# Editing a nanobody against a LexA DNA-binding domain protein

The target is a LexA repressor DNA-binding domain-containing protein from unclassified Candidatus Saccharibacteria. The sequence shown may be just one domain of it.

Target: MNASPQNPRATKKQHELLSFIDGFIKGNGYGPSYREVMRALEYKSVSTVAAHINSLIAKGYLEKTDTSARSLRMAHMPESEQPHSAWLRQALRQKRTTLRTVDTATSREQVAAIDTVARLFDITL

Starting nanobody: EVQLVESGGGVVQPGGSLRLSCVASRIDLSDRIMAWYRQTPGNQRDWLATISRRGGTIYADSVKGRFTVSRDNAKNTVYLQMNSLRPEDTALYYCRDLRGSYWGQGTLVTVSS

Modelled complex:
């Protein structure tokens, strides 16, 4: 079964907010307060934080189990990679980027090899 | 292309200290919110700390009081000062720009006697 529901794409600012919330929850086991979000991401007020969080809940990126900010969770989303695959993607991206700054026959062959490895592991670079 | 390069990792005994650096190229960190993560083999990256543009910081419970994040915008660099290191701090450490999708390559910290 390859088909899974997909959430709408996040804007860069929404990605920033989601990344902080995801990290905070993974690091602490509970959601950040709106004041913690405000401090970390420099929002002007708690009400602005709440509005952005409510928008992300409406878009399906986040959910709450009660009215407390501590109950924020990342909505269930398709997991497209294992932890090792995430590390490998980053390593391949960095090496490919470096090799592309050097335009030789050897570096072009090495980029092609990286692209082949990515394809074999279903990694999007 | 934007690059984030972590450095300063190494082998240290329990109780020791290390200072990690994250240097950016082709991106001005002064207007970015930056974070540190770490990863052990077979696990997802664990968030450790975030530092805002104005220097506001938030830490994971597991590192509060031991780790300090700071920034030096003139050097386009973010730092992670790690004190009172424990064997469970052994990991590959990454910095990240939270707005974008830019990750560093990671720098390895090994805490062992």
């Amino acid at each position: 079964m390859n088909a899974s529901p997909q959430n709408p794409r996040a804007t860069k600012k929404q990605h920033e907010l989601l990344s902080f919330i995801d990290g905070f929850i993974k690091g602490n086991g509970y959601g950040p307060s709106y004041r913690e979000v405000m401090r970390a991401l420099e929002y002007k007020s708690v009400s602005t934080v709440a509005a952005h969080i409510n928008s992300l809940i409406a878009k399906g990126y986040l959910e709450k189990t009660d009215t407390s900010a501590r109950s924020l969770r990342m909505a269930h989303m398709p997991e497209s990679e294992q932890p090792h695959s995430a590390w490998l993607r980053q390593a391949l991206r960095q090496k490919r980027t470096t090799l592309r700054t050097v335009d030789t026959a050897t570096s072009r062959e090495q980029v092609a090899a990286i692209d082949t490895v990515a394809r074999l592991f279903d990694i999007t670079l | 292309e934007v690059q984030l390069v972590e450095s300063g990792g190494g082998v240290v005994q329990p109780g020791g200290s290390l200072r990690l650096s994250c240097v950016a190229s082709r991106i001005d960190l002064s207007d970015r919110i930056m974070a540190w993560y770490r990863q052990t083999p077979g696990n997802q990256r664990d968030w450790l700390a975030t530092i805002s543009r104005r220097g506001g910081t938030i830490y994971a419970d597991s590192v509060k009081g031991r780790f300090t994040v700071s920034r030096d915008n003139a050097k386009n660099t973010v730092y992670l000062q790690m004190n009172s290191l424990r064997p469970e701090d052994t990991a590959l450490y990454y910095c990240r720009d939270l707005r974008g999708s830019y990750w560093g390559q990671g720098t390895l910290v090994t805490v062992s006697s």

The site is mostly helical, with the target's Phe20 and Phe24 flanked by charged residues such as Lys12, Glu16, Arg39 and, in a loop, Glu42. Numbering is sequential along each chain and follows no antibody scheme. All structures and changes in binding here are computed, not measured.

## CDR3 and CDR2 at the helical face

The binder's Arg99, in CDR3, rests on the target's Lys12 and forms a salt bridge with Glu16. Does Arg99Gln bind more tightly or more loosely than the starting design, our running best?

Result: More loosely, by prediction. The mutant has no reliable pose. Glutamine may give up the charge pairing without offering enough in return.

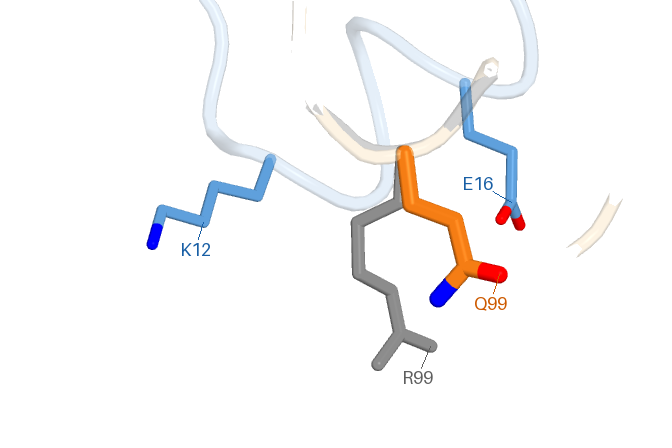
Arg99Gln near the target's Lys12 and Glu16, with the old side chain gray, the new one orange and target residues blue. Each close-up shows one of several predicted models, with close polar atoms joined by dashes; some don't hold up in repeat predictions, and the text doesn't count them.

In CDR2, Ser52 sits against the target's Glu42 and hydrogen-bonds to it. How would you rate Ser52Leu?

Result: Very harmful, most likely. No convincing complex emerges. Leucine lacks the hydroxyl and is probably too bulky here.

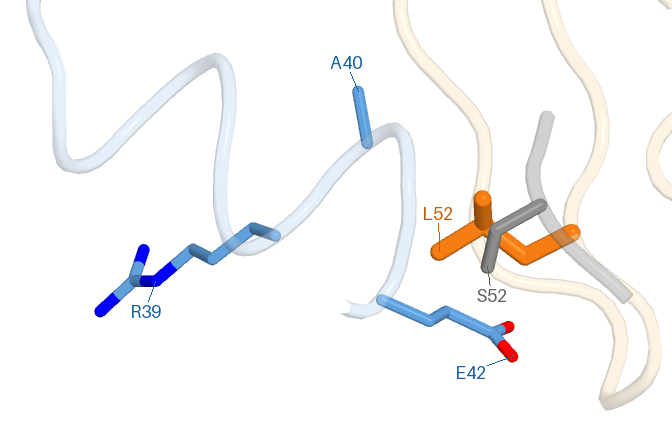
Ser52Leu beside the target's Arg39, Ala40 and Glu42.

Leu98, in CDR3, lies against the target's Phe20. Does Leu98Thr bind less or more avidly?

Result: Less avidly, the prediction says, and the pose is uncertain. Shorter, more polar threonine presumably covers the aromatic ring poorly.

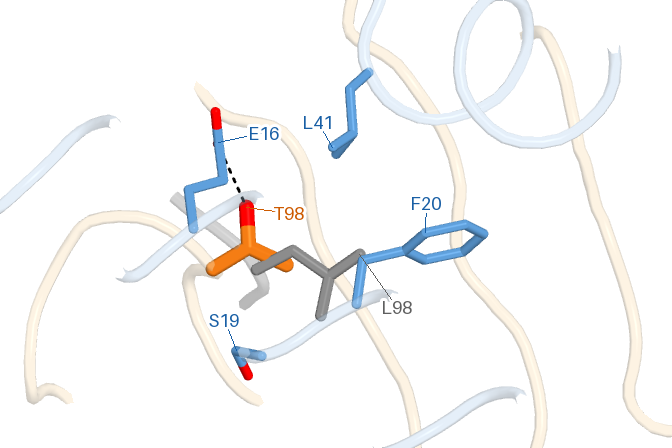
Leu98Thr with the target's Glu16, Ser19, Phe20 and Leu41.

Tyr59, in CDR2, only grazes the target's Asn28. True or false: would Tyr59Thr cost binding?

Result: False; predicted binding is about the same. Threonine also grazes Asn28, and the binder's Gly42 loses a backbone hydrogen bond to the target's His84. The ring seems to contribute little, but Tyr59 stays.

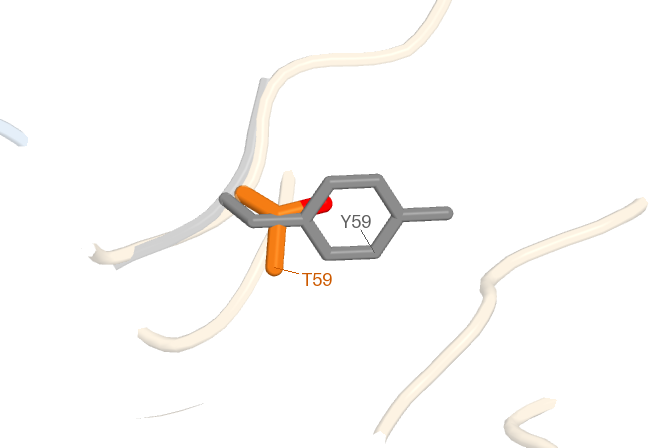
Tyr59Thr, with no target residue close enough to be drawn.

Return to Arg99, lying on the target's Lys12 and paired with Glu16. Is Arg99Leu a tighter or a looser binder?

Result: Tighter, as modelled, and it becomes the running best. Leucine packs against Lys12, His15 and Glu16, while the pose shifts and framework contacts with the target's Lys26, Gly27 and His84 go. Charged side chains have hydrocarbon stems, and covering these may be worth more than the salt bridge.

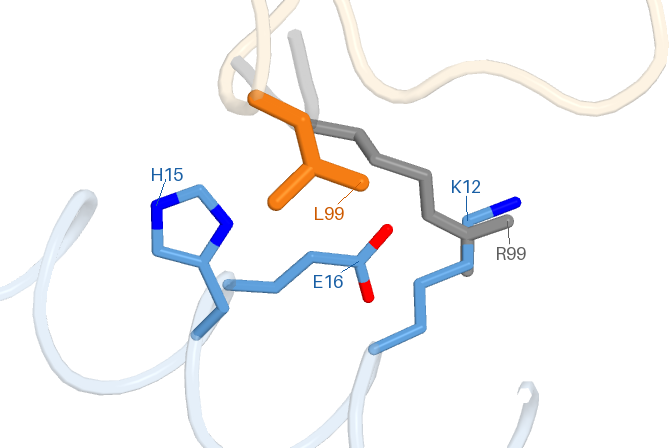
Arg99Leu against the target's Lys12, His15 and Glu16.

Arg53, in CDR2, forms salt bridges with the target's Glu16 and Glu42, bonds to Glu42 through its backbone, and sits near the like-charged Lys12. Leu99 covers Lys12, His15 and Glu16. How does Arg53Leu + Leu99Phe rate?

Result: Very harmful, in all likelihood, with no dependable pose. Lost salt bridges, an ill-fitting ring or both could be responsible.

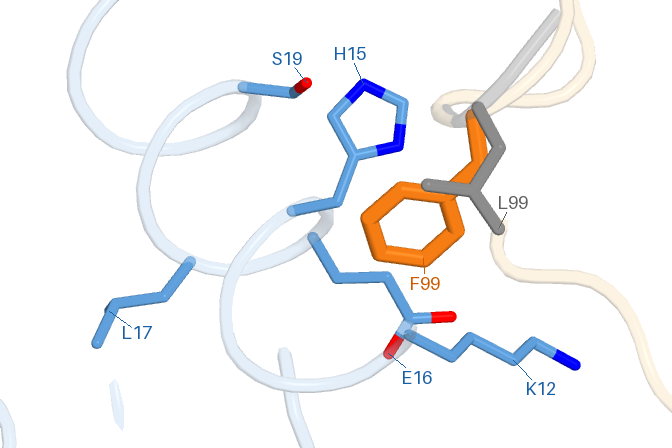
Leu99Phe among the target's Lys12, His15, Glu16, Leu17 and Ser19.

## Around the target's Arg39 and Phe20

Gly56, in CDR2, hardly reaches the target's Arg39. Is Gly56Asn less or more avid than the running best?

Result: More avid, by prediction, and the edit is kept. Asparagine leans on Arg39 and hydrogen-bonds to its backbone, plausibly anchoring the loop where glycine offered no side chain. Elsewhere, Leu98 gains contact with the target's Ser19, and Arg53 loses its salt bridge to Glu42.

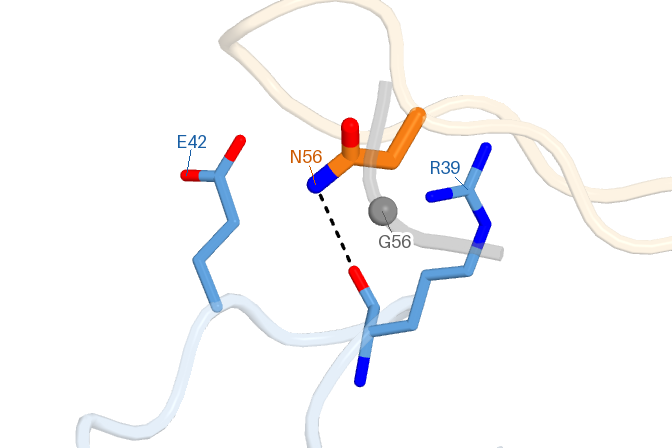
Gly56Asn next to the target's Arg39 and Glu42.

Ser52 still touches and hydrogen-bonds to the target's Glu42. True or false: does Ser52Asp give up binding?

Result: True, with a large predicted loss and no trustworthy pose. Aspartate is larger than serine and would bring a negative charge up against the glutamate.

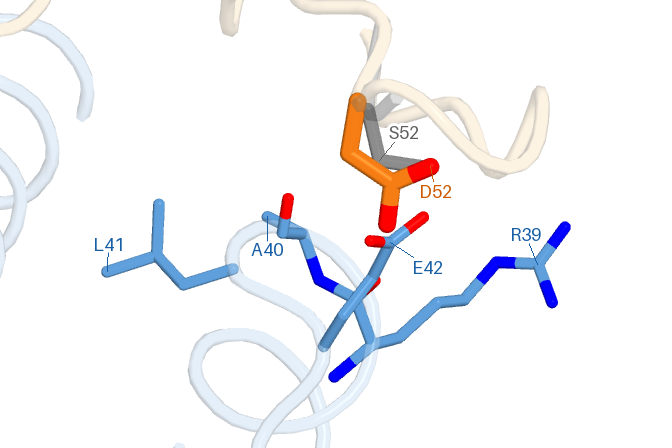
Ser52Asp with the target's Arg39, Ala40, Leu41 and Glu42.

Asn56 rests on the target's Arg39 and bonds to its backbone, while Leu98 touches Ser19. Does Asn56Thr + Leu98Gln tighten or loosen binding?

Result: It loosens predicted binding greatly. Thr56 touches Arg39 without the hydrogen bond, and Gln98 bonds to Ser19. In the shifted pose Arg53 regains Glu42, but the binder's Thr57 and Ile58 let go of Arg39, and Ile58 leaves Phe24. The new polar contacts apparently cannot compensate, though neither edit can be blamed alone.

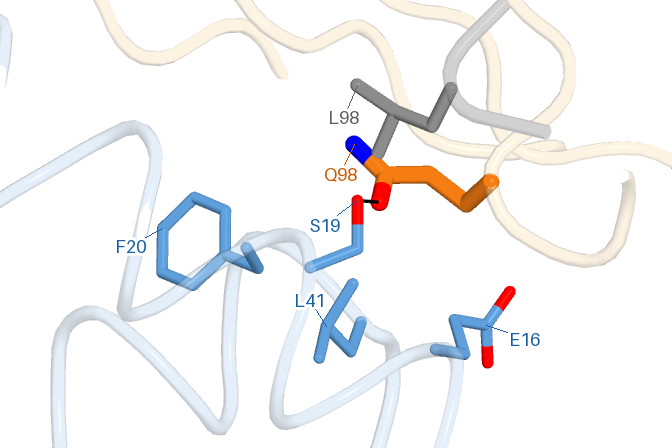
Leu98Gln near the target's Glu16, Ser19, Phe20 and Leu41.

Ile58, in CDR2, packs against the target's Phe20, Phe24, Arg39 and Ala40. Ser101, in CDR3, just brushes Gln90. How would you rate Ile58Phe + Ser101Asn?

Result: Beneficial, most likely, and both edits are carried forward. Phe58 meets Phe20, Glu36, Arg39 and Ala40, while Asn101 skims Ser80 and Glu81. As the pose moves, the binder's Trp47 reaches Gly27, Ser52 reaches Ala40, and Arg53 swaps its Glu16 salt bridge for Glu42. Hydrogen bonds from Thr57 to Arg39 and Asp61 to Tyr30 disappear. A ring may suit this broad patch, but the mutant cannot separate the two edits.

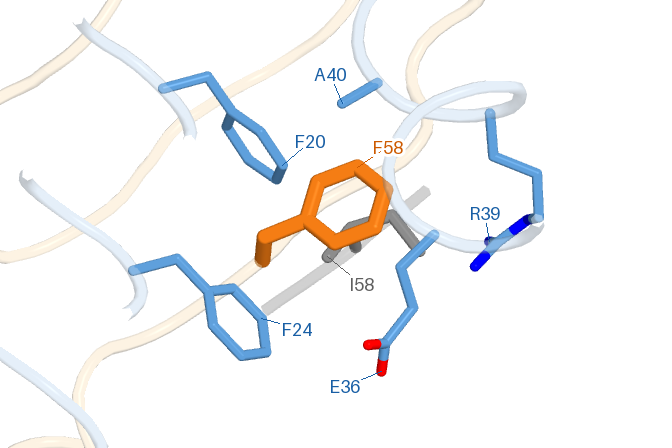
Ile58Phe among the target's Phe20, Phe24, Glu36, Arg39 and Ala40.

## Across the CDRs

Leu29, in CDR1, has no lasting contact with the target. Does Leu29Ile bind less or more avidly?

Result: About equally avidly, as computed. Isoleucine makes no steady contact either, which probably explains the indifference. Leu29 stays.

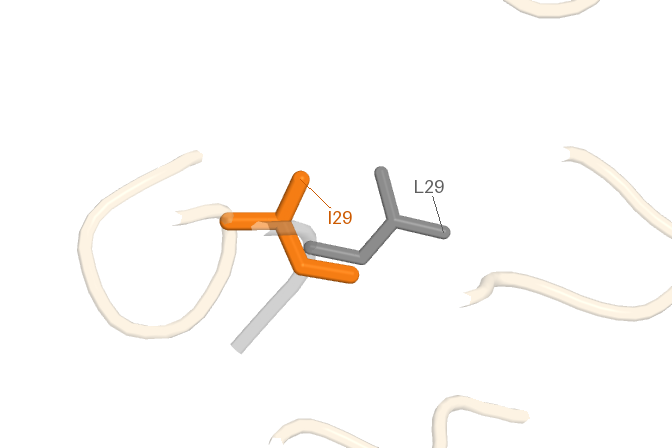
Leu29Ile, with no target residue near enough to be drawn.

Leu99 now lies across the target's Lys12, Lys13 and Glu16. True or false: would Leu99Lys weaken binding?

Result: True, predicted binding falls. Lysine only brushes Lys12 and Glu16. It seems to sacrifice the packing, and its charge may be unwelcome beside two target lysines.

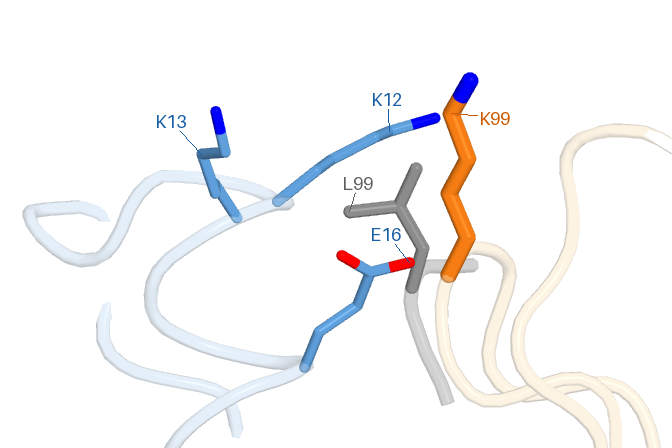
Leu99Lys near the target's Lys12, Lys13 and Glu16.

Ser52 nestles against the target's Ala40 and Glu42, hydrogen-bonding to the latter. Will Ser52Val hold more tightly or more loosely?

Result: Far more loosely, by prediction, and without a credible pose. Even this modest branched side chain fares badly, suggesting that the spot needs serine's small size, its hydroxyl or both.

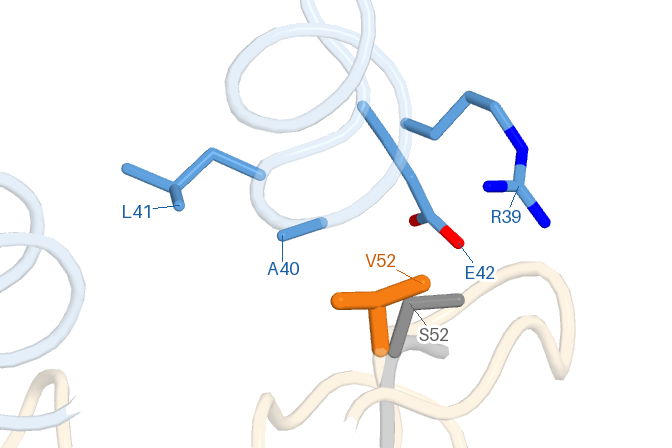
Ser52Val beside the target's Arg39, Ala40, Leu41 and Glu42.

## CDR3 and the edges of the site

Asn101 makes only glancing contact with the target's Ser80 and Glu81. How does the reversion Asn101Ser rate?

Result: Very harmful, most likely. Serine has no steady contact, and backbone hydrogen bonds from the binder's Tyr59 to Asn28 and Asp61 to Gly27 vanish. Arg53 regains Glu16, and Asp61 regains Tyr30. So Asn101 matters alongside Phe58, although its own faint contacts do not explain why.

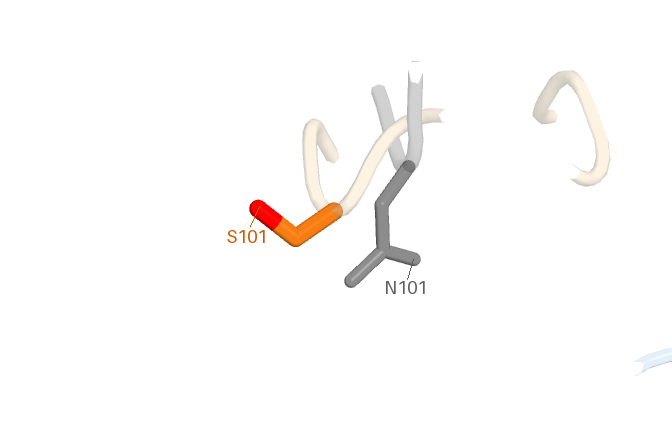
Asn101Ser, with no target residue within drawing range.

Leu99 spans the target's Lys12, Lys13 and Glu16. Is Leu99Ser less or more avid?

Result: Much less avid, as modelled. Serine touches and hydrogen-bonds to Glu16 but reaches neither lysine. The pose shifts, costing contacts with the target's Gly27, Asn28 and Arg39 while restoring the Arg53 and Asp61 links to Glu16 and Tyr30. One hydrogen bond seems a poor substitute for leucine's coverage.

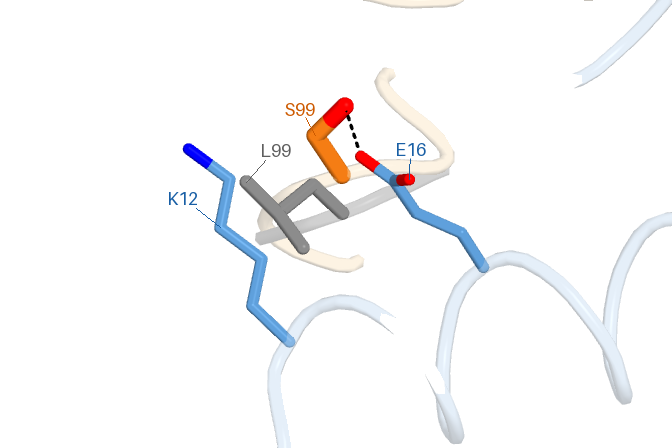
Leu99Ser with the target's Lys12 and Glu16.

Asn56 lies on the target's Arg39 and now bonds to both its backbone and side chain, while Asn101 skims Ser80 and Glu81. True or false: does Asn56Gly + Asn101Ser cost binding?

Result: True, and the predicted loss is large. Neither new residue keeps a steady contact, and the shifted binder loses Trp47's contact with Gly27 and Ser52's with Ala40. Asn101Ser alone causes a large drop, so the share due to Asn56Gly is unclear.

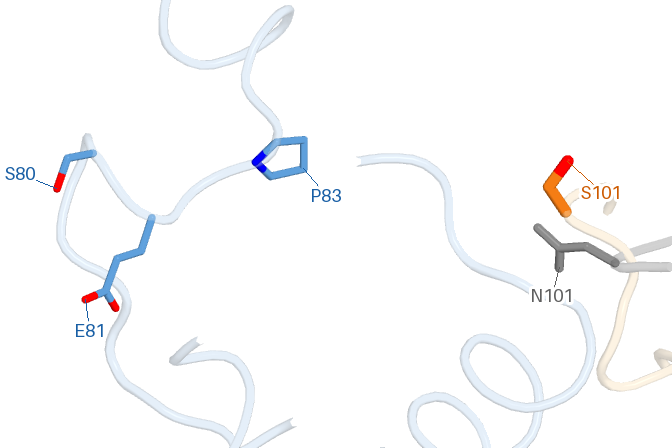
Asn101Ser near the target's Ser80, Glu81 and Pro83.

Take Asn101 again, at the fringe of the target's Ser80 and Glu81. Does Asn101Thr bind more tightly or more loosely?

Result: Far more loosely, the prediction says. Threonine finds no stable partner. The pose moves and contacts with the target's Gly27 and Asn28 are lost, despite new bonds to Glu16, Ser19 and Tyr30. Asparagine may help orient the binder in a way neither hydroxyl side chain does.

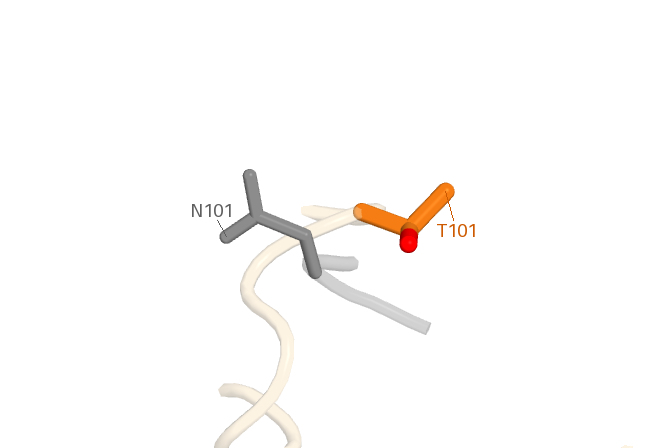
Asn101Thr, with no target residue close enough to appear.

Leu99 packs against the target's Lys12, Lys13 and Glu16. How would you rate Leu99Trp?

Result: Very harmful, most likely. Tryptophan touches the same residues, but the pose shifts and the binder's Lys64 loses its hydrogen bond to Asn28. The large ring may push the binder out of position.

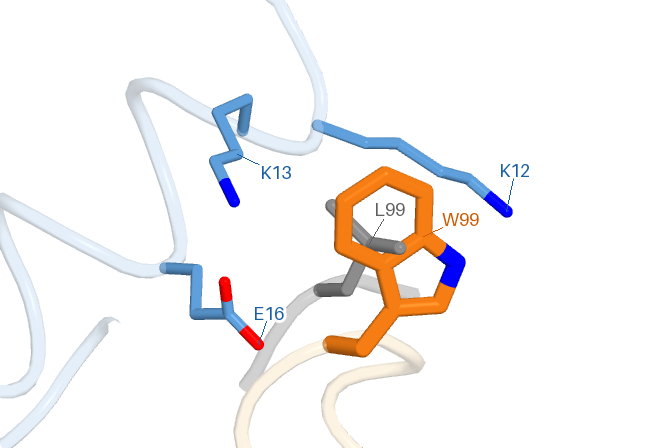
Leu99Trp against the target's Lys12, Lys13 and Glu16.

Leu98 sits against the target's Glu16 and Phe20. Does Leu98Ile bind less or more avidly?

Result: Far less avidly, by prediction, with no reliable pose. Isoleucine is as hydrophobic as leucine but, like threonine, branches next to the backbone, so shape probably matters here.

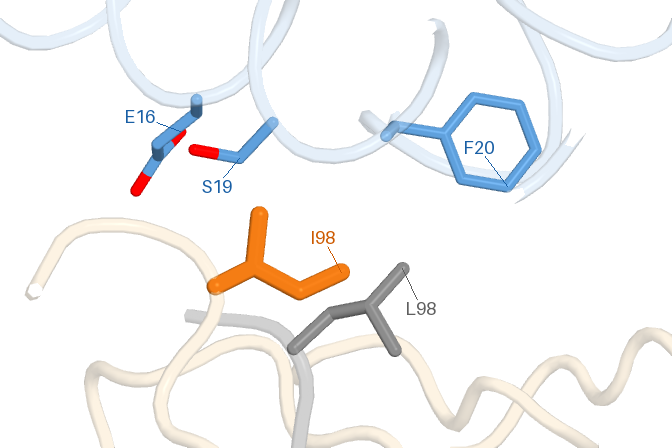
Leu98Ile near the target's Glu16, Ser19 and Phe20.

## What this target wants

The best design carries Gly56Asn + Ile58Phe + Arg99Leu + Ser101Asn. Its modelled interface is confident, and its predicted binding is far better than the starting design's.

Best design: EVQLVESGGGVVQPGGSLRLSCVASRIDLSDRIMAWYRQTPGNQRDWLATISRRGNTFYADSVKGRFTVSRDNAKNTVYLQMNSLRPEDTALYYCRDLLGNYWGQGTLVTVSS

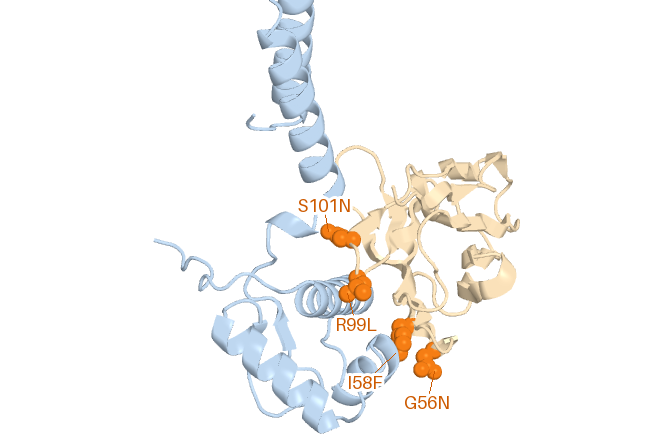
The whole final complex, with the target pale blue, the binder pale orange and side chains that differ from the start as orange spheres.

The predictions favor well-fitted hydrophobic side chains on the helical face: leucine at binder position 98 against the target's Phe20, and leucine at 99 across Lys12, Lys13 and Glu16. Phe58 also meets Phe20, though its own benefit is not isolated. The unedited Trp47 covers the target's Gly23, Phe24 and Gly27.

Around this core they favor precise polar contacts: Ser52 bonded to the target's Glu42, which Arg53 and Arg54 also hold, and Asn56 bonded to Arg39. Asparagine is preferred at 101 despite making so little contact.

The predictions argue against larger or acidic residues at 52, branching next to the backbone at 98, polar or very bulky residues at 99, and serine or threonine at 101. Positions 29 and 59 each tolerate the edit tried, with no predicted gain.